# Antibody substitutions against a DUF952 domain-containing protein

Target, a DUF952 domain-containing protein: MALIFHLTYKDAWEAAKPTGEYAAPSLVEEGFIHCSKDIPQLLKVSARLYPGDANLLVLDVDLDKLNSPIKEEPSRSGEIYPHIYGMLNADAVVRERVLKVDADGQHFLEV

Starting antibody Fv, numbered sequentially along each chain: VH: QVQLQESGPGLVAPSQSLSITCTVSGFDFTRHDFNWVRQPPGKGLEWLGMIEVSGKTDYNSALKSRLSISKDNSKSQVFLKMNSLHTDDTARYYCARQSMTWLLYWGQGTTVTVSS VL: DIVLTQSPASLSASVGETVTITCRASGNIYNVLAWYQQKQGKSPQLLVYYADRLKDGVPSRFSGSGSGTQYSLKINSLQPDDFGSYYCQHDDGSSITFGGGTKLEIK

Predicted complex (target, then binder):
Amino acid sequence: MALIFHLTYKDAWEAAKPTGEYAAPSLVEEGFIHCSKDIPQLLKVSARLYPGDANLLVLDVDLDKLNSPIKEEPSRSGEIYPHIYGMLNADAVVRERVLKVDADGQHFLEV
Amino acid sequence: QVQLQESGPGLVAPSQSLSITCTVSGFDFTRHDFNWVRQPPGKGLEWLGMIEVSGKTDYNSALKSRLSISKDNSKSQVFLKMNSLHTDDTARYYCARQSMTWLLYWGQGTTVTVSS
Amino acid sequence: DIVLTQSPASLSASVGETVTITCRASGNIYNVLAWYQQKQGKSPQLLVYYADRLKDGVPSRFSGSGSGTQYSLKINSLQPDDFGSYYCQHDDGSSITFGGGTKLEIK
């Protein structure tokens, strides 16, 4: 099972889940949904863009169930990120995890 | 609705300093990188520099000694300062929000004329 | 630093024609290239990112292509609204570089 990971707000995912499809704001603005290849890459994104934010979920996306195409594309740093070019069908999300914040404000995931 | 709006002095004397403010609305300012780009009359686009989410800056190497970029997260503002102005610094100055490796949203720009 | 060389610097064409603008990079840029349109008196607007991805809302008569050091923007069946200036752009992680621009004028 090949997985990629999407960082989203709890309320955004809860609103989208019953409709069967999810569109991050980036899909409208940029034409794709931002994802991470693994949890270390996701934690870099959360630390850089969402420091200390306690309202985040990590969505585990199963590539075998995803309806929209994936493209592997570079950031400014040259690091390659997976991008979903289209809606994220909700049944491709196989796990939802709260992204926790420790006493120092750092994000982490519990097993 | 995403908006970026530049505000600057219009006319500035040579050897003085230029200060321009980019005021941003319609998205979470603190999660994006911002760039400054200028365009002299009738000429092409010239990148001046950028400020990352972290506050880290990068500058056009030819202009670095005269440039300073900063931001104020509480006001959703990005600032450009340029010292030791020449008439060649006459241009339209843009701020832009970066996405990955491109400039996705641009302000309307503000014209600065450097003249005696 | 990467240098981007656009050609031609100016181009005259009629409504209905097809034109191609090129952007040559001084080294491999791995498809990290964007194209912008700037109409007279307006801000630049993104057309293409990652060399060949068309921004939503941009007409399909625009297309980007290329790899390595050679990139192109093609405009099929020119419309009156397409006249203006076009710029390619690269970001190497520490600086942004624009090509010199191509002015597309009505014949």

All structures and all gains, losses and neutral effects described here are computed, not measured.

## Light-chain Asp56→Pro

Could you tell me whether this CDR-L2 substitution improves affinity?

Result: Yes, predicted affinity improves. Asp56 only grazes the target, whereas proline packs against target Glu29, Glu30 and Gly31. Removing a negative charge near two glutamates may also help. This variant becomes the baseline.

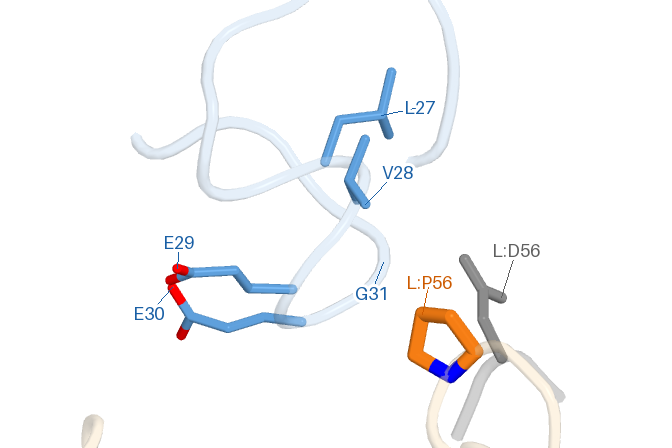
Light-chain Asp56→Pro near target Leu27 to Gly31, with the old side chain gray, the new one orange and target residues blue. Throughout, dashed lines are the polar contacts of just the one model drawn; the text follows the consensus of the predictions, so the two can differ.

## Light-chain Asp91→Phe

Does this CDR-L3 substitution reduce affinity?

Result: Yes, predicted affinity falls. Phenylalanine still touches target Arg76 but cannot keep the salt bridge. Heavy-chain Asp58 also loses its bridge to Arg76, while heavy-chain Asp33 gains one. The bulky ring may disturb this polar site. The baseline stays.

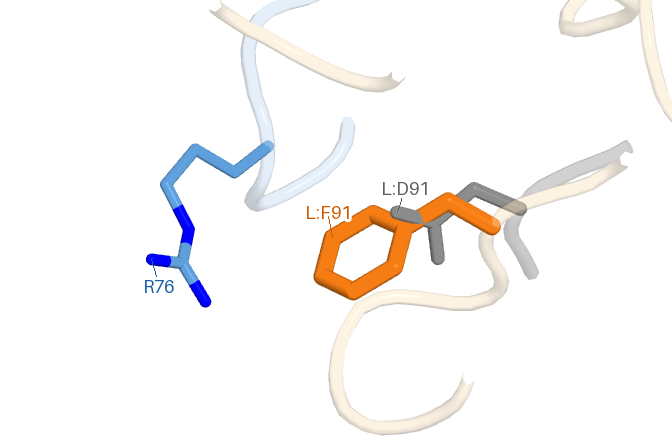
Light-chain Asp91→Phe with target Arg76.

## Heavy-chain Asp58→Tyr and light-chain Tyr50→Phe

How would this pair change engagement with the target?

Result: Modelled engagement weakens. In CDR-H2, Tyr58 gives up the salt bridge to target Arg76. In CDR-L2, Phe50 keeps its packing but, lacking a hydroxyl, loses the hydrogen bond to the target's Pro74 backbone. Either loss could matter, and neither substitution is kept.

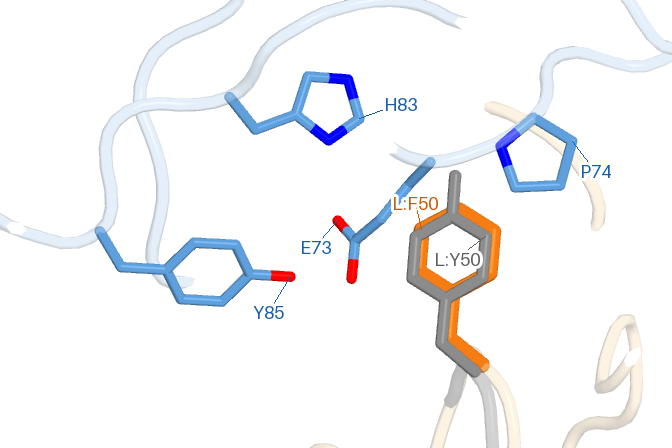
Light-chain Tyr50→Phe with target Glu73, Pro74, His83 and Tyr85.

## Heavy-chain Asp33→Gln and light-chain Asp91→Gln

Could these substitutions give a tighter hold?

Result: No, the predicted hold is far looser. The aspartates form salt bridges with target Arg48 and Arg76, respectively, which neutral glutamines cannot do. The variant has no reliably modelled position on the target, so its contacts are unknown. It is dropped.

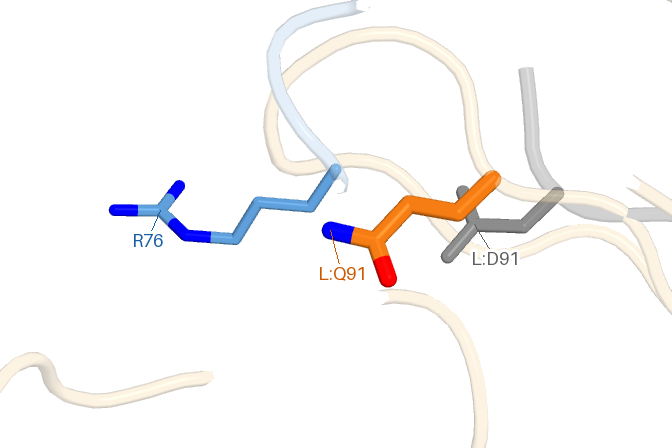
Light-chain Asp91→Gln with target Arg76.

## Heavy-chain Arg31→Tyr

Is binding increased, decreased or unchanged by this CDR-H1 substitution?

Result: Decreased, in the prediction. Arginine hydrogen-bonds to target Tyr9, packs against Tyr50 and forms a salt bridge with Asp53. Tyrosine keeps the Tyr50 contact but loses Tyr9 and offers Asp53 only a hydrogen bond. Reach and positive charge seem valuable, and Arg31 stays.

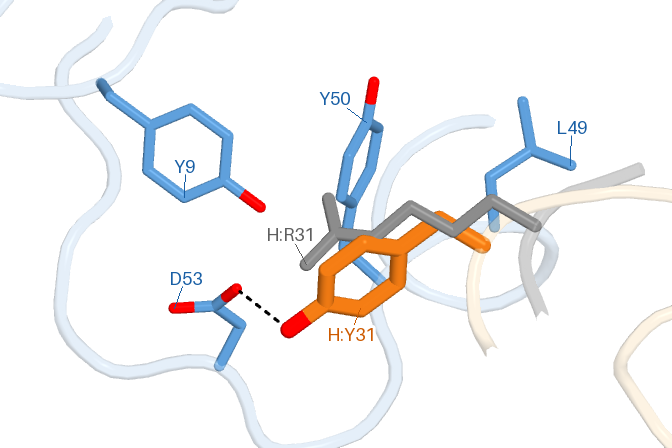
Heavy-chain Arg31→Tyr with target Tyr9, Leu49, Tyr50 and Asp53.

## Heavy-chain Tyr105→His and light-chain Arg53→Lys

Is this pair likely to strengthen binding?

Result: No, predicted binding is much weaker. In CDR-H3, His105 largely loses tyrosine's packing against target Glu29. In CDR-L2, Lys53 retains arginine's packing and its salt bridge to target Glu73. This points toward position 105 without isolating it. Both are discarded.

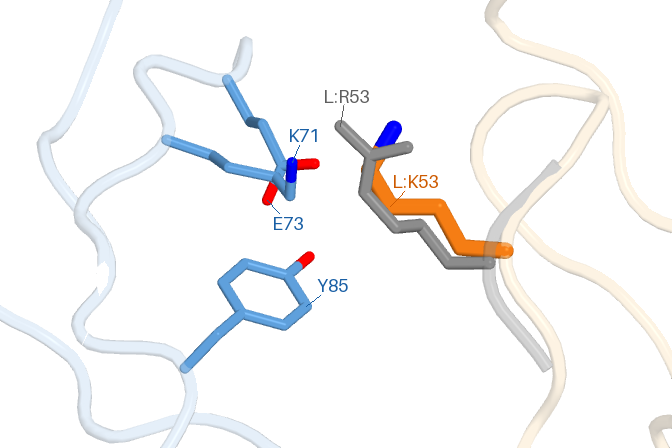
Light-chain Arg53→Lys with target Lys71, Glu73 and Tyr85.

## Heavy-chain Met100→Glu and Trp102→Tyr

Do these CDR-H3 substitutions improve affinity?

Result: Yes, computed affinity improves. Glu100 gives up methionine's packing against target Ser75 and His83 but hydrogen-bonds to His34. Tyr102 trades tryptophan's contact with target Phe32 for packing and a hydrogen bond at Glu30. Polar partners appear to suit this patch, though the credit cannot be divided. Both join the baseline.

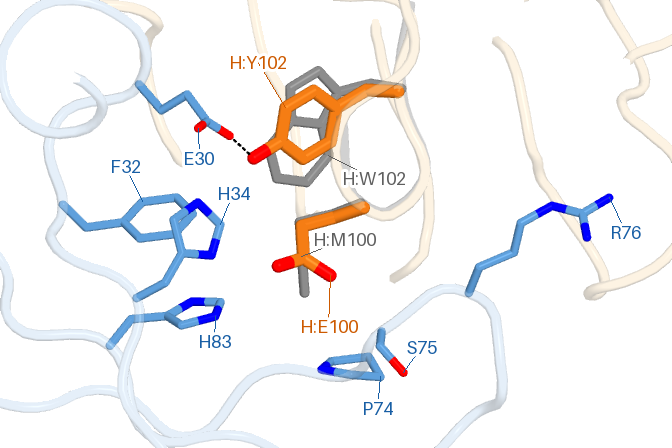
Heavy-chain Met100→Glu and Trp102→Tyr with target Glu30, Phe32, His34, Ser75 and His83.

## Heavy-chain Leu104→Met

Does this CDR-H3 substitution reduce affinity?

Result: Yes, predicted affinity drops. Both side chains pack against target Glu30, but with methionine, heavy-chain Tyr102 and light-chain Tyr49 stop packing there, and light-chain Pro56 loses target Glu29. Branched leucine may support its neighbours better, and it stays.

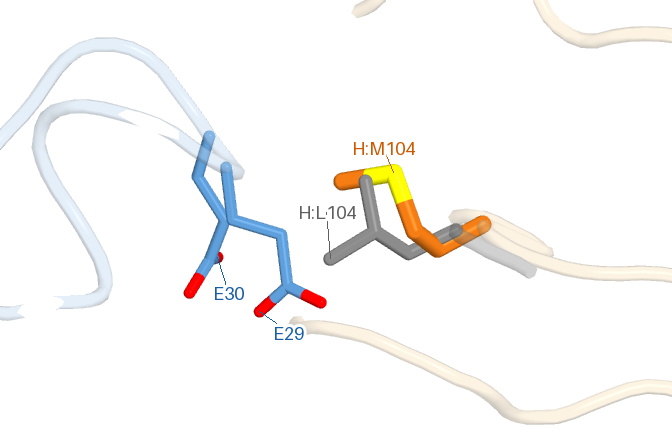
Heavy-chain Leu104→Met with target Glu29 and Glu30.

## Heavy-chain Tyr105→Pro

How would proline here change engagement?

Result: Modelled engagement weakens sharply. Tyrosine's packing and hydrogen bond with target Glu29 vanish, as do heavy-chain Tyr102's contacts with target Glu30. Besides removing the ring, proline may distort CDR-H3. Tyr105 is retained.

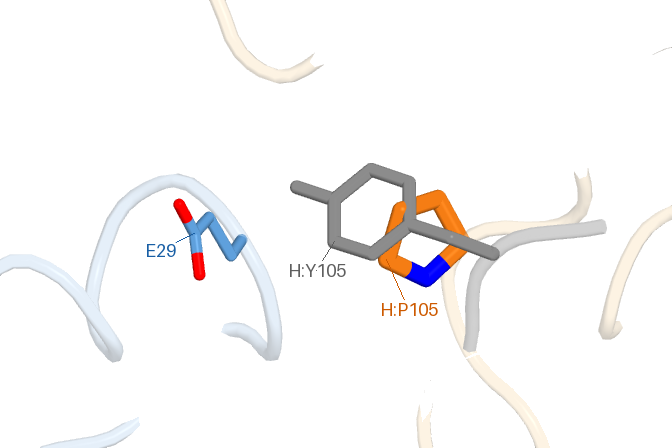
Heavy-chain Tyr105→Pro with target Glu29.

## Heavy-chain Ser54→Asp and light-chain Arg53→Ser

Could this pair tighten the hold?

Result: Yes, the predicted hold is tighter. Ser53 gives up the salt bridge to target Glu73 but hydrogen-bonds to Lys71 and Tyr85. Light-chain Asp52 gains a bridge to Lys71, plausibly because arginine's competing positive charge is gone. Position 54, in CDR-H2, makes no lasting contact before or after, so its share is unknown. Both enter the baseline.

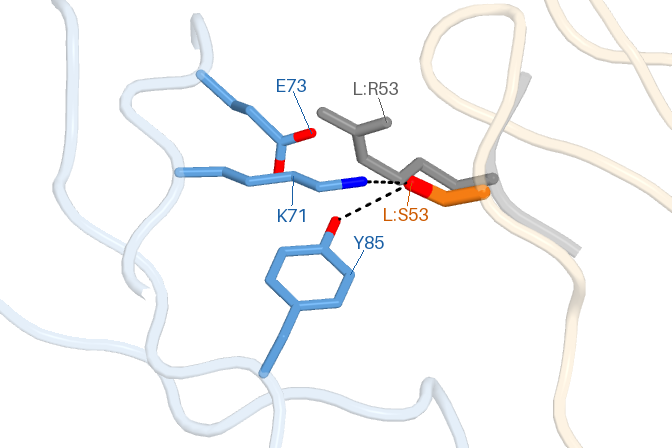
Light-chain Arg53→Ser with target Lys71, Glu73 and Tyr85.

## Light-chain Tyr49→His and Asp91→Asn

Is binding increased, decreased or unchanged by this pair?

Result: Essentially unchanged, as computed. His49, in the framework, keeps the hydrogen bond to the target's Glu30 backbone and the packing against Phe32. Asn91 loses target Arg76, as does the salt bridge from heavy-chain Asp58. A new bridge from heavy-chain Asp33 may compensate, but it also appears in the weaker Phe91 variant, so contacts leave the difference unexplained. The baseline stays.

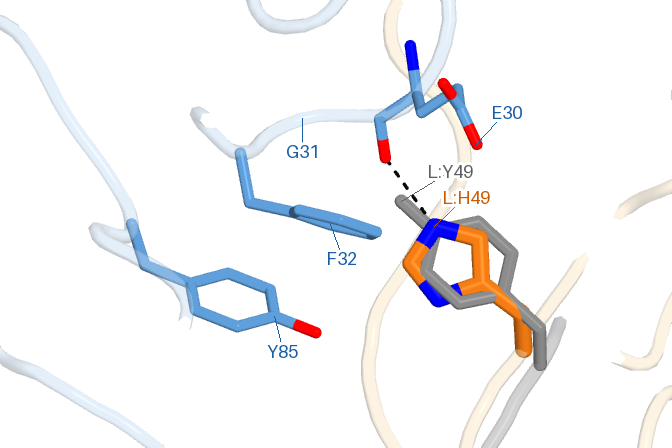
Light-chain Tyr49→His with target Glu30, Gly31, Phe32 and Tyr85.

## Heavy-chain Asp33→Leu and Tyr105→Lys

Are these substitutions likely to strengthen binding?

Result: No, they are predicted to weaken it. In CDR-H1, Leu33 forfeits the salt bridge to target Arg48. Lys105 hardly reaches target Glu29 despite its opposite charge, losing tyrosine's packing and hydrogen bond. Either may be responsible, and neither is kept.

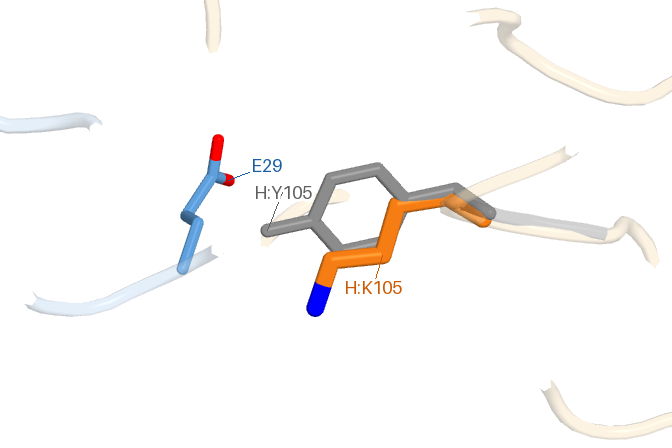
Heavy-chain Tyr105→Lys with target Glu29.

## Light-chain Ser53→Arg and Pro56→Asp

Would restoring these starting residues improve affinity?

Result: No, predicted affinity drops. Arg53 loses serine's hydrogen bonds and again puts positive charge beside target Lys71. Asp56 loses proline's packing along target Val28 to Gly31. This agrees with the earlier gains, and the baseline stands.

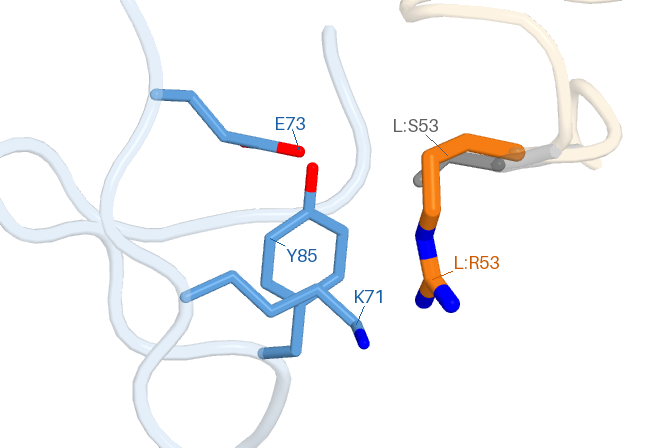
Light-chain Ser53→Arg with target Lys71, Glu73 and Tyr85.

## Heavy-chain Thr101→Trp and light-chain Pro56→Phe

Do these larger side chains reduce affinity?

Result: Yes, modelled affinity falls steeply. In CDR-H3, Trp101 packs against target Pro74, Ser75 and Arg76, which threonine only brushes. However, Phe56 loses proline's packing, heavy-chain Asp58 loses its salt bridge to target Arg76, and heavy-chain Tyr102 leaves target Glu30. The added bulk may displace better contacts. Both are dropped.

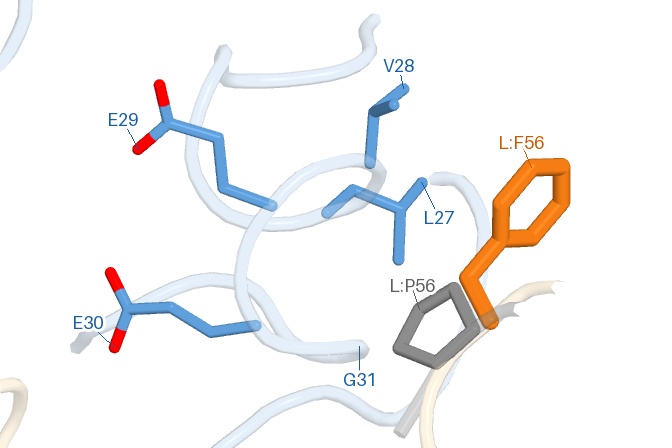
Light-chain Pro56→Phe with target Leu27 to Gly31.

## Light-chain Tyr50→His and Ser53→Gln

How would these CDR-L2 substitutions change engagement?

Result: Predicted engagement weakens. His50 hydrogen-bonds to target Glu73 and Tyr85 but leaves Pro74 and His83. Gln53 packs against target Tyr85 without serine's hydrogen bonds. The new contacts apparently fail to replace the old, and the baseline stays.

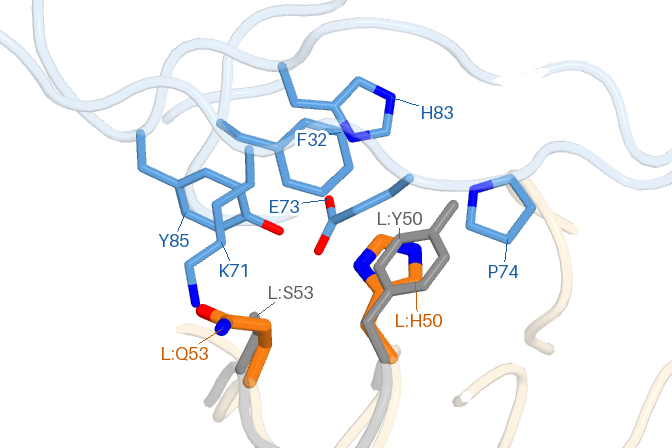
Light-chain Tyr50→His and Ser53→Gln with target Lys71, Glu73, Pro74, His83 and Tyr85.

## Heavy-chain Arg31→Val and Val53→Asp

Could this pair give a tighter hold?

Result: No, the computed hold is looser. In CDR-H2, Asp53 adds a salt bridge to target Arg48. Val31, however, touches only target Leu49, losing arginine's links to target Tyr9, Tyr50 and Asp53. That loss probably outweighs the gain, although the aspartate is not tested alone. Neither is kept.

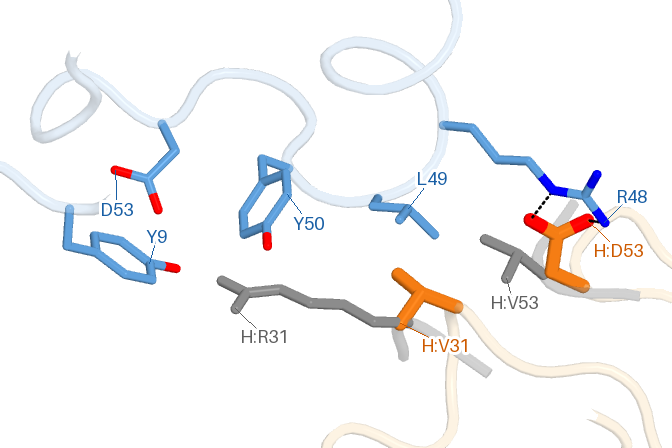
Heavy-chain Arg31→Val and Val53→Asp with target Tyr9, Arg48, Leu49, Tyr50 and Asp53.

## The final design

The best variant carries heavy-chain Ser54→Asp, Met100→Glu and Trp102→Tyr with light-chain Arg53→Ser and Asp56→Pro. Its predicted binding is far better than the starting antibody's, and its interface is modelled with confidence.

Final sequence: VH: QVQLQESGPGLVAPSQSLSITCTVSGFDFTRHDFNWVRQPPGKGLEWLGMIEVDGKTDYNSALKSRLSISKDNSKSQVFLKMNSLHTDDTARYYCARQSETYLLYWGQGTTVTVSS VL: DIVLTQSPASLSASVGETVTITCRASGNIYNVLAWYQQKQGKSPQLLVYYADSLKPGVPSRFSGSGSGTQYSLKINSLQPDDFGSYYCQHDDGSSITFGGGTKLEIK

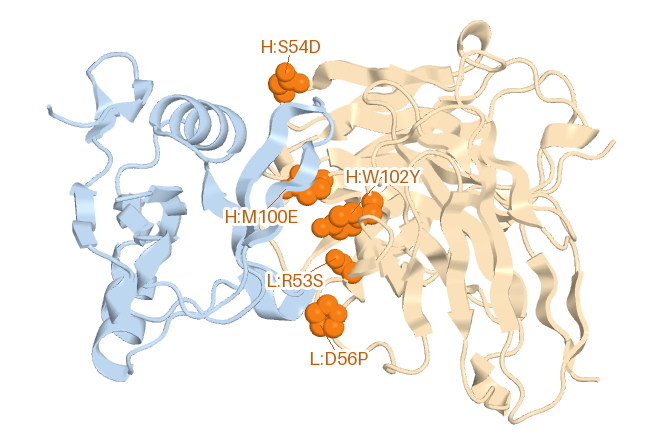
The final complex, with the target pale blue, the antibody pale orange and the changed side chains as orange spheres.

## What the target wants

Along target Val28 to Gly31, the predictions favor close packing from light-chain Pro56 and heavy-chain Leu104, with heavy-chain Tyr102 and Tyr105 hydrogen-bonding to the glutamates. Heavy-chain Arg97 adds a salt bridge to target Glu29, and heavy-chain Glu100 pairs with target His34.

They favor acidic partners for the target's arginines: heavy-chain Asp33 for Arg48, and heavy-chain Glu52 and Asp58 with light-chain Asp91 for Arg76. Asn91 is tolerated alongside light-chain His49. Heavy-chain position 31 suits a long, positive side chain reaching target Tyr9 and Asp53. On the light chain, small, polar Ser53 and acidic Asp52 suit target Lys71, while Tyr50 suits the target's Pro74 backbone.

The predictions argue against replacing heavy-chain Arg31 or Tyr105, putting large rings at light-chain 56 or 91, or placing positive charge beside target Lys71. A new contact is not enough when established ones are lost with it.